Substitutions in an antibody Fv designed against NATD1

The target was the protein NATD1 from Pristionchus.

Target sequence: MSVAARVEHIRKSMQFVIKLGGSIPDAHLAYKPVAGNEKVLDFYHTFVPKEAGGKGLAKVLVEAGFKYAGDEGLKVRPTCSYIAKFVEKGATPEQIKVVEDSFKPKL

Starting Fv, numbered sequentially along each chain: VH: EVQLQESGPGLVQPSQSLSITCTVSGFSDDIDDDHWVRQSPGKGLEWLGVIDWDGDKYYNAAFISRLSISKDNSKSQVFFKMNSLQTNDTAIYFCVRSNDFWDGMLYWGQGTLVTVSA VL: DVLMTQTPLSLPVSLGDQASISCRSSQTDLYEFLNTFIEWYLQKPGQSPKLLIYKASNRASGVPDRFSGSGSGTDFTLKISRVEAADLGVYYCFQRLIAPLTFGGGTKLEIK

Modelled complex:
Amino acid sequence: MSVAARVEHIRKSMQFVIKLGGSIPDAHLAYKPVAGNEKVLDFYHTFVPKEAGGKGLAKVLVEAGFKYAGDEGLKVRPTCSYIAKFVEKGATPEQIKVVEDSFKPKL
Amino acid sequence: EVQLQESGPGLVQPSQSLSITCTVSGFSDDIDDDHWVRQSPGKGLEWLGVIDWDGDKYYNAAFISRLSISKDNSKSQVFFKMNSLQTNDTAIYFCVRSNDFWDGMLYWGQGTLVTVSA
Amino acid sequence: DVLMTQTPLSLPVSLGDQASISCRSSQTDLYEFLNTFIEWYLQKPGQSPKLLIYKASNRASGVPDRFSGSGSGTDFTLKISRVEAADLGVYYCFQRLIAPLTFGGGTKLEIK
Repeated sequence: MSVAARVEHIRKSMQFVIKLGGSIPDAHLAYKPVAGNEKVLDFYHTFVPKEAGGKGLAKVLVEAGFKYAGDEGLKVRPTCSYIAKFVEKGATPEQIKVVEDSFKPKL
Repeated sequence: EVQLQESGPGLVQPSQSLSITCTVSGFSDDIDDDHWVRQSPGKGLEWLGVIDWDGDKYYNAAFISRLSISKDNSKSQVFFKMNSLQTNDTAIYFCVRSNDFWDGMLYWGQGTLVTVSA
Repeated sequence: DVLMTQTPLSLPVSLGDQASISCRSSQTDLYEFLNTFIEWYLQKPGQSPKLLIYKASNRASGVPDRFSGSGSGTDFTLKISRVEAADLGVYYCFQRLIAPLTFGGGTKLEIK
């Protein structure tokens, strides 16, 4: 095995990407800045191709995106349905701190 | 605790279809994924497919032309259908539940033996 | 398909021995992610498989600390530091990275 796969952050297209190789579509997370508030990133879409064994790669992408936002002092608006569910059910307290306040899970 | 129970026909003739119902008891989270796995002496453990909590389906390509997985959350049931059975489809069939956000396949049914005999 | 190859096929031990089971994946461009999706299962006679290890090294709830998993890239190992009678059965490694999800062929842990 000579090629390592990893999460690539492509700033120009505002995506986090995992390449699966061959003719298989990339798995990705897409984000965009919130209009009027450059400190908030709208995580609006995730895609995992049918050739994956489920949505495990979506979780990998989401955690990379949250790490990036946290490291940069940004907040995440989780409008993607998968990411909203992740915030509700799967996110750590540290990851929840990165979520834009109005989108944090309620007690 | 979650418990899974398979209900299937036992004996199937070649070329017939197989239907298995998995009934899930114990309170389920809305983020669980349901897999089907079979076990045979010739091929060991084989993963057949999964239906995710949001209804997306991922199949083993060797079976995709004859396999269908579906579910009815209101009845806590998962359905497995496989067409065109042959004798080498004789196996124990398991339904299996994994927790979403992925701590592995934690809950397995006891399995149901399906024998395909001419 | 990602082929999972286990060695040995049979592992005779005395109670109290250390046991070590190897699992190696075939080539994949996604090998850097593979350990996140490696699991180990124990199947005792007449029972369904039971999860022992997920993410290559994390013990499932209730699994004793004498079980440990390790590995990266394409090579993974399950170790049992002191075998007990309850540990006897067939051990399977499993990858959940890319369809079809695949099990190893199994390693039977048995008394000498």

All structures and binding effects reported here were predicted by computation, and none was measured in a laboratory.

The first mutant evaluated combined VH D56F and VL F37Q, and it was predicted to bind far more weakly than the parent sequence, here the starting Fv. In the parent, VH Asp56 in CDR-H2 formed a salt bridge with target Lys55, while VL Phe37 in CDR-L1 lay against target Gly56, Leu57 and Val60. The mutant could not be placed reliably on the target, so its contacts were unknown. Removing a charge pair and putting a polar amide on a nonpolar helical surface could each have contributed. Neither substitution was kept.

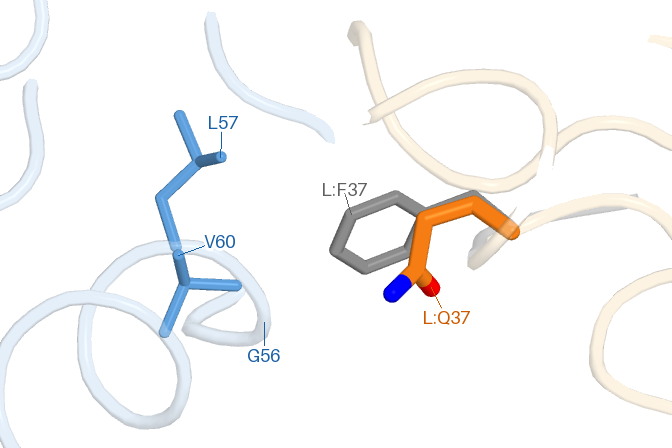
VL F37Q, overlaid on the parent's pose near target Gly56, Leu57 and Val60, with the old side chain gray, the new one orange and target residues blue. These views use one predicted model apiece and draw its polar contacts as dashes; a bond that most other predictions lack is treated as absent in the text.

With VL A99N, the computed affinity improved over the parent sequence. VL Ala99 in CDR-L3 had made a main-chain hydrogen bond with target Glu51. The asparagine preserved that bond, packed against Glu51 and added a hydrogen bond to the backbone of target Lys50. Nearby, VL Leu97 gained a main-chain bond with target Gly53, although VH Trp102 and VL Glu32 lost packing on target Lys59 and Ala5, respectively. A small amide probably suited the exposed backbone of this target loop. The mutant became the new parent.

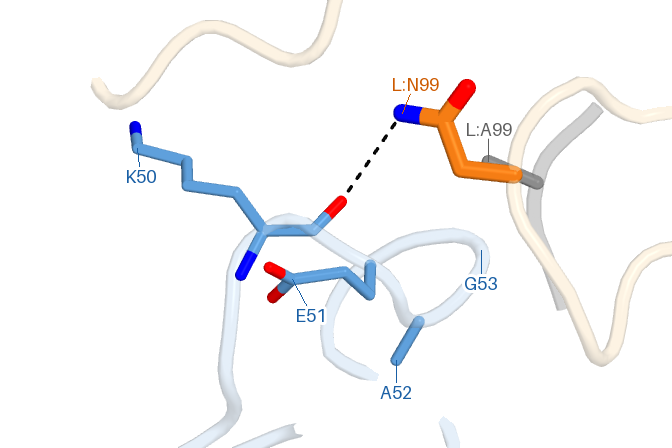
VL A99N beside target Lys50, Glu51, Ala52 and Gly53.

After VL F33L and VL I98L, the predicted affinity was higher. VL Phe33 in CDR-L1 had contacted target Val3, Arg6, Ile18 and Val60, whereas the smaller leucine reached only Val3 and Arg6. VL residue 98 grazed target Glu51 to Gly53 both before and after. VL Asp29 gained a hydrogen bond involving the backbone at target Arg6, and VH Trp53 gained packing on target Tyr82, while VL Leu97 moved off target Leu57. The leucine at VL 33 may have let CDR-L1 settle more comfortably, but neither substitution was tested alone. Both were carried forward.

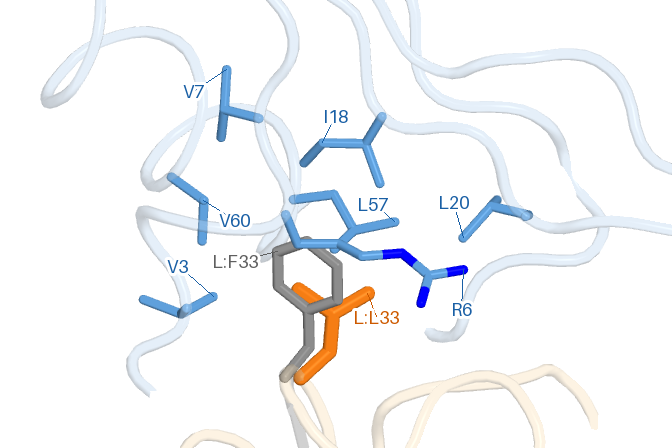
VL F33L among target Val3, Arg6, Val7, Ile18, Leu20, Leu57 and Val60.

The modelled affinity conferred by VH F101Y with VL N99L trailed that of the parent sequence. VH Phe101 in CDR-H3 had packed against target Tyr82, Lys85, Phe86, Lys89 and Gly90, but the tyrosine retained only Tyr82. Its hydroxyl may have been hard to accommodate among the rings and lysine methylenes there. VL Leu99 packed along target Glu51 to Gly53 but lacked the bond to the Lys50 backbone, and VH Asp30 lost its salt bridge with target Lys89. Either substitution could have been responsible, and both were discarded.

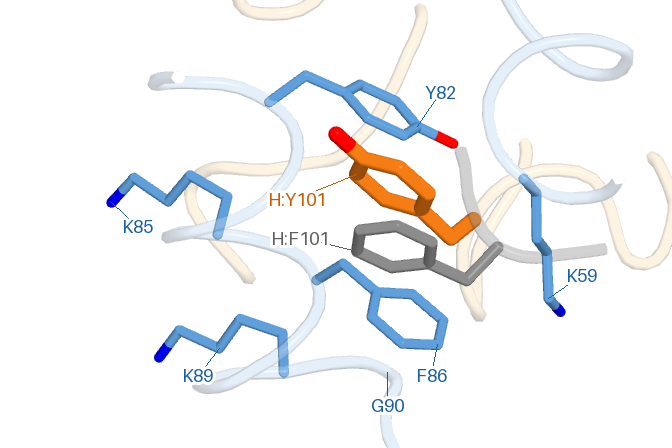
VH F101Y with target Lys59, Tyr82, Lys85, Phe86, Lys89 and Gly90.

In the modelled complex, VH D54E with VL L98F was an approximately affinity-neutral change. The longer glutamate preserved the salt bridge that VH Asp54 had made with target Lys55. VL Phe98 made no persistent contact where the leucine had been only marginal. VL Asp29 traded its hydrogen bond at target Arg6 for a salt bridge. The essential chemistry at both substituted sites appeared little altered, and the parent was retained.

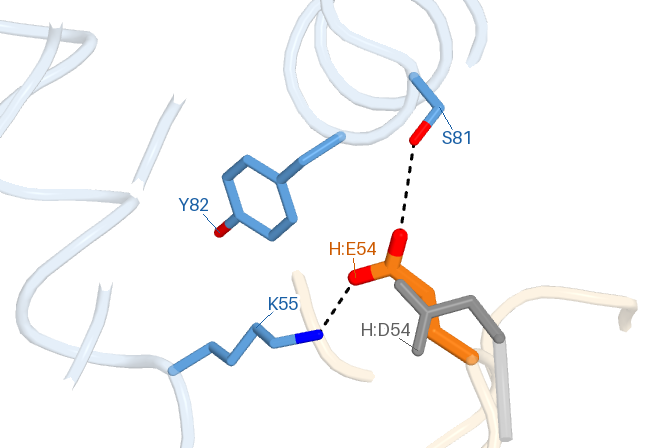
VH D54E near target Lys55, Ser81 and Tyr82.

Predicted binding was essentially unchanged by VH D52E. VH Asp52 in CDR-H2 had packed against target Lys55 and formed a salt bridge with it. The glutamate kept the packing but hydrogen-bonded to the lysine's backbone instead. One polar interaction thus seemed to substitute for another, with VH Asp54 and Asp56 still available to balance the charge. The substitution was not adopted.

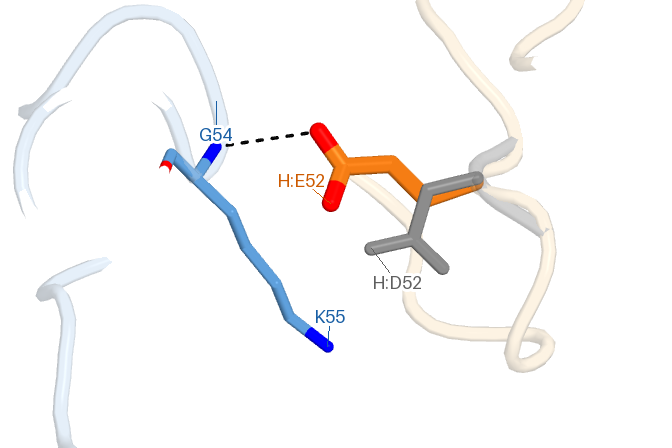
VH D52E beside target Gly54 and Lys55.

A mutant carrying VH F101Y and VL L98D was evaluated next and was predicted to bind far more weakly than the parent sequence. No dependable binding mode emerged. The tyrosine again replaced the phenylalanine that had packed on the target helix from Tyr82 to Gly90, while the aspartate put a negative charge at a position bordering target Glu51. Both mutants containing VH F101Y had now fared poorly, which cast suspicion on the hydroxyl without isolating it, and repulsion from Glu51 may have deepened this loss. The parent was kept.

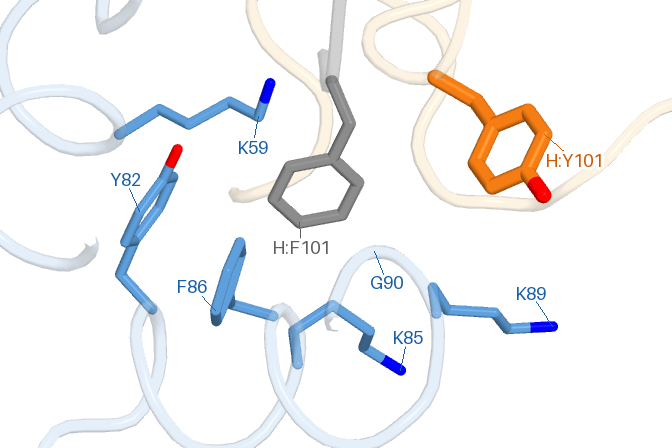
VH F101Y, overlaid on the parent's pose, with target Lys59, Tyr82, Lys85, Phe86, Lys89 and Gly90.

In silico, the affinity of the mutant with VH D56S and VL R96H was on par with the parent sequence. VH Ser56 replaced the aspartate's packing and salt bridge at target Lys55 with a hydrogen bond. VL residue 96 in CDR-L3 only brushed target Gly53, whether arginine or histidine. The charge at VH 56 therefore appeared dispensable, suggesting that the earlier loss with VH D56F and VL F37Q arose from the bulky new ring or from the VL change. Neither substitution was carried forward.

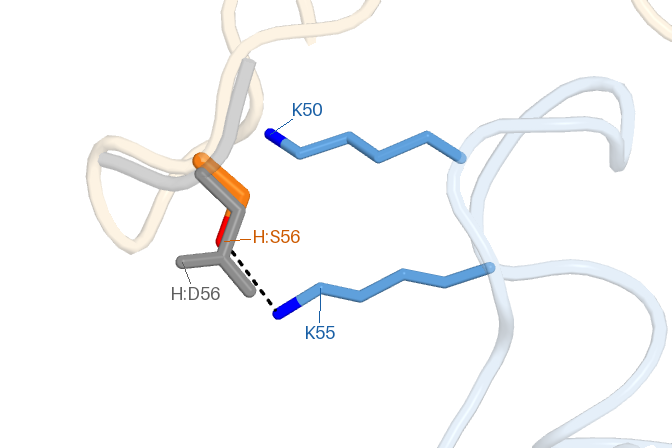
VH D56S near target Lys50 and Lys55.

After VL L97V and VL N99H, the predicted affinity was lower. VL Val97 preserved the leucine's main-chain bond with target Gly53. VL His99 kept the asparagine's bonds to the target Lys50 and Glu51 backbone, added one to Ala52, and shifted its packing from Glu51 to Ala52 and Gly53. Elsewhere, VH Trp53 lost packing on target Tyr82, while VH Asp100 gained it. These contacts did not clearly explain the decline, but they indicated that bonding to Lys50 was no guarantee of a good result. The mutant was set aside.

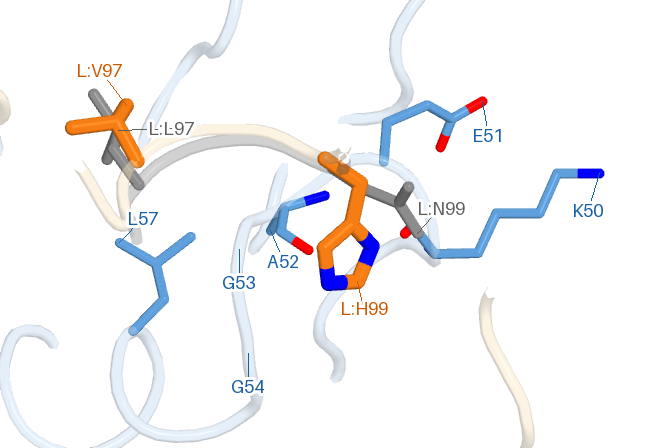
VL N99H and VL L97V along target Lys50 to Gly54 and Leu57.

The computed affinity conferred by VH Y58E with VL L98F fell far below that of the parent sequence. VH Tyr58 in CDR-H2 had rested on target Lys50, Gly54 and Lys55, whereas the glutamate made only a hydrogen bond to the Gly54 backbone. VL Phe98 remained peripheral, and VL Asp29 lost its bond at target Arg6. Since VL L98F had been tolerated in another pairing, the glutamate was the likelier cause, perhaps because it added a charge without a salt-bridge partner to an already acidic loop. Both substitutions were dropped.

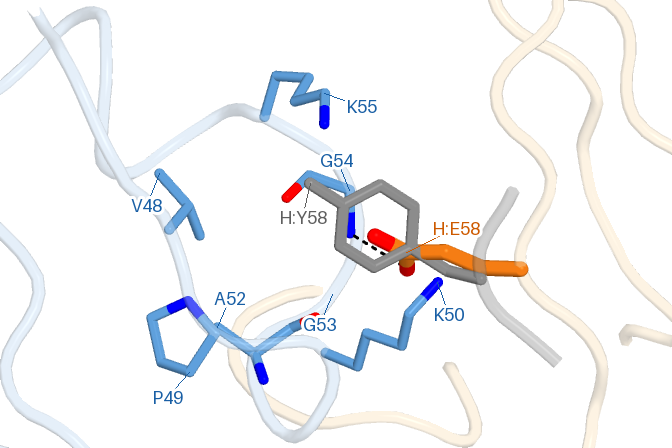
VH Y58E with target Val48, Pro49, Lys50 and Ala52 to Lys55.

For the Fv in complex with the target, VH D52N with VH D54G was predicted to be roughly affinity-neutral. Both aspartates had formed salt bridges with target Lys55. VH Asn52 kept only the packing and VH Gly54 made no lasting contact, while VH Tyr58 gained a hydrogen bond to the backbone of target Val48. The acids around Lys55 appeared partly redundant, as VH Asp56 remained to pair with it. The parent stayed in place.

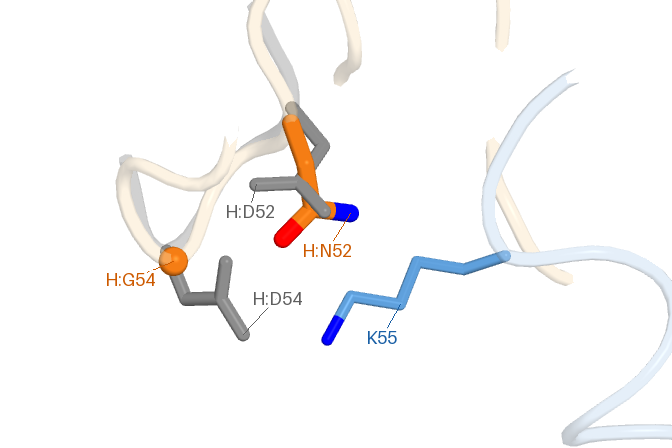
VH D52N and VH D54G around target Lys55.

In terms of predicted binding, the mutant with VH D52E and VH D56E was about unchanged. VH Glu52 kept the packing and salt bridge at target Lys55 and added a bond to its backbone. VH Glu56 left Lys55 and paired with target Lys50 instead. The longer acids apparently redistributed the charge pairs without net benefit, and they were not retained.

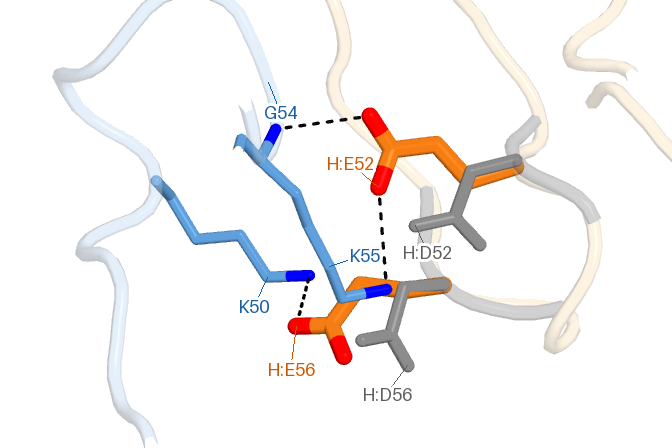
VH D52E and VH D56E with target Lys50, Gly54 and Lys55.

When VH Y58W and VL L33D were evaluated together, the mutant was predicted to bind more weakly than the parent sequence. VH Trp58 covered the same surface as the tyrosine and extended to target Val48 and Pro49. VL Asp33, however, gave up the leucine's packing on target Val3 and Arg6. The neighbouring VL Asp29 and Glu32 also lost their hydrogen bond and salt bridge, respectively, at Arg6. A charge in place of a nonpolar side chain plausibly unseated this part of CDR-L1, although a cost from the tryptophan could not be excluded. Neither substitution was kept.

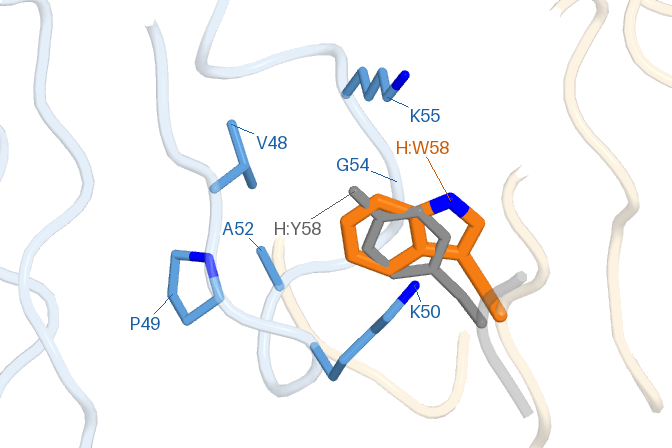
VH Y58W against target Val48, Pro49, Lys50, Ala52, Gly54 and Lys55.

With VH Y58S, the affinity in silico was comparable to that of the parent sequence. The serine made no sustained contact, forfeiting the tyrosine's packing on target Lys50, Gly54 and Lys55, while VL Leu33 gained packing on target Leu57. The ring was apparently not essential. The earlier decline with VH Y58E was therefore more consistent with an unwelcome charge than with lost packing. The parent was unchanged.

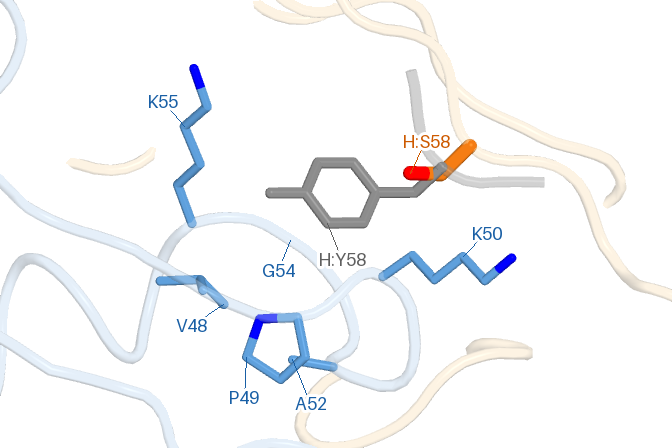
VH Y58S near target Val48, Pro49, Lys50, Ala52, Gly54 and Lys55.

After VH D100A and VL L101P, the predicted affinity was higher. VH Asp100 in CDR-H3 had only skimmed target Lys55 and Tyr82, and the alanine made no stable contact. VL Pro101 in CDR-L3 packed on target Gly53, as the leucine had. The only new interaction was a hydrogen bond from VH Tyr58 to the backbone of target Val48, which had also appeared in a neutral mutant, so the contacts explained little. Removing a poorly paired charge or stiffening CDR-L3 might have helped, but the effects were not separated. This mutant became the parent.

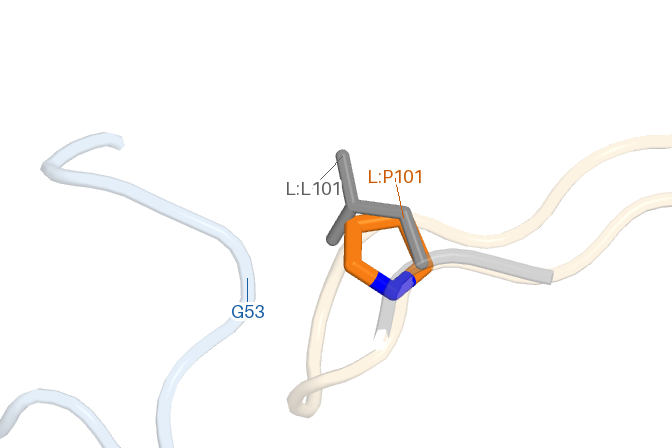
VL L101P beside target Gly53.

The modelled affinity conferred by VH D52R was far below that of the parent sequence. VH Asp52 had packed against target Lys55, and the arginine brought a positive charge close to that lysine. VH Asp56 lost its packing on Lys55, and the hydrogen bonds from VH Tyr58 to target Val48 and from VL Asp29 to target Arg6 disappeared. Because glutamate and asparagine had both been tolerated at VH 52, charge repulsion, perhaps compounded by bulk, was the likely cause. The substitution was rejected.

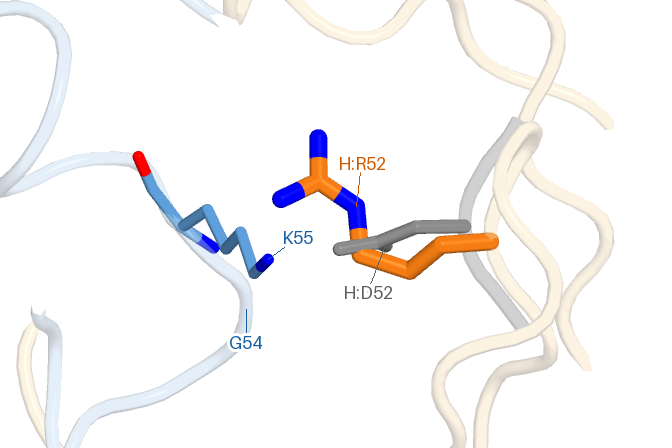
VH D52R next to target Gly54 and Lys55.

The best design overall carried VH D100A together with VL F33L, I98L, A99N and L101P. It was predicted to bind far more strongly than the starting Fv, and its interface was modelled with confidence.

Final Fv: VH: EVQLQESGPGLVQPSQSLSITCTVSGFSDDIDDDHWVRQSPGKGLEWLGVIDWDGDKYYNAAFISRLSISKDNSKSQVFFKMNSLQTNDTAIYFCVRSNAFWDGMLYWGQGTLVTVSA VL: DVLMTQTPLSLPVSLGDQASISCRSSQTDLYELLNTFIEWYLQKPGQSPKLLIYKASNRASGVPDRFSGSGSGTDFTLKISRVEAADLGVYYCFQRLLNPPTFGGGTKLEIK

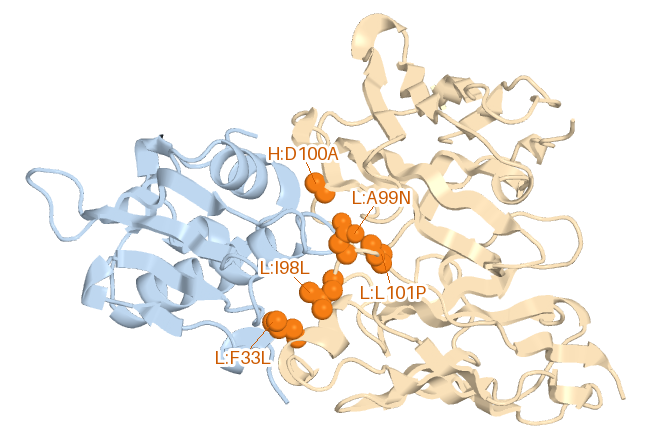
The whole final complex, with the target pale blue, the Fv pale orange and the side chains that differ from the start shown as orange spheres.

Taken together, the predictions favored a binder that followed the backbone of the target loop from Lys50 to Gly53, with a small amide at VL 99 and a main-chain bond from VL 97. Asparagine at VL 99 was the only gain traced to a single substitution. The predictions also favored nonpolar side chains against the target helices: phenylalanine at VH 101 between Tyr82 and Gly90, phenylalanine at VL 37 on Gly56, Leu57 and Val60, and leucine at VL 33 by Arg6 and Leu57. Mutants with more polar residues at these sites all did worse, though each carried a second substitution.

Around target Lys55, the predictions favored acidic or small polar residues at VH 52, 54 and 56, with no individual salt bridge appearing essential. VH Asp29 and Asp30 supplied further charge pairing in the region of target Lys85 and Lys89, as did VL Glu32 at target Arg6, but these positions were not varied. The clearest feature to avoid was a positive charge at VH 52. Acids at VH 58, VL 33 and VL 98 and a bulky ring at VH 56 were also disfavored, on the less certain evidence of paired substitutions.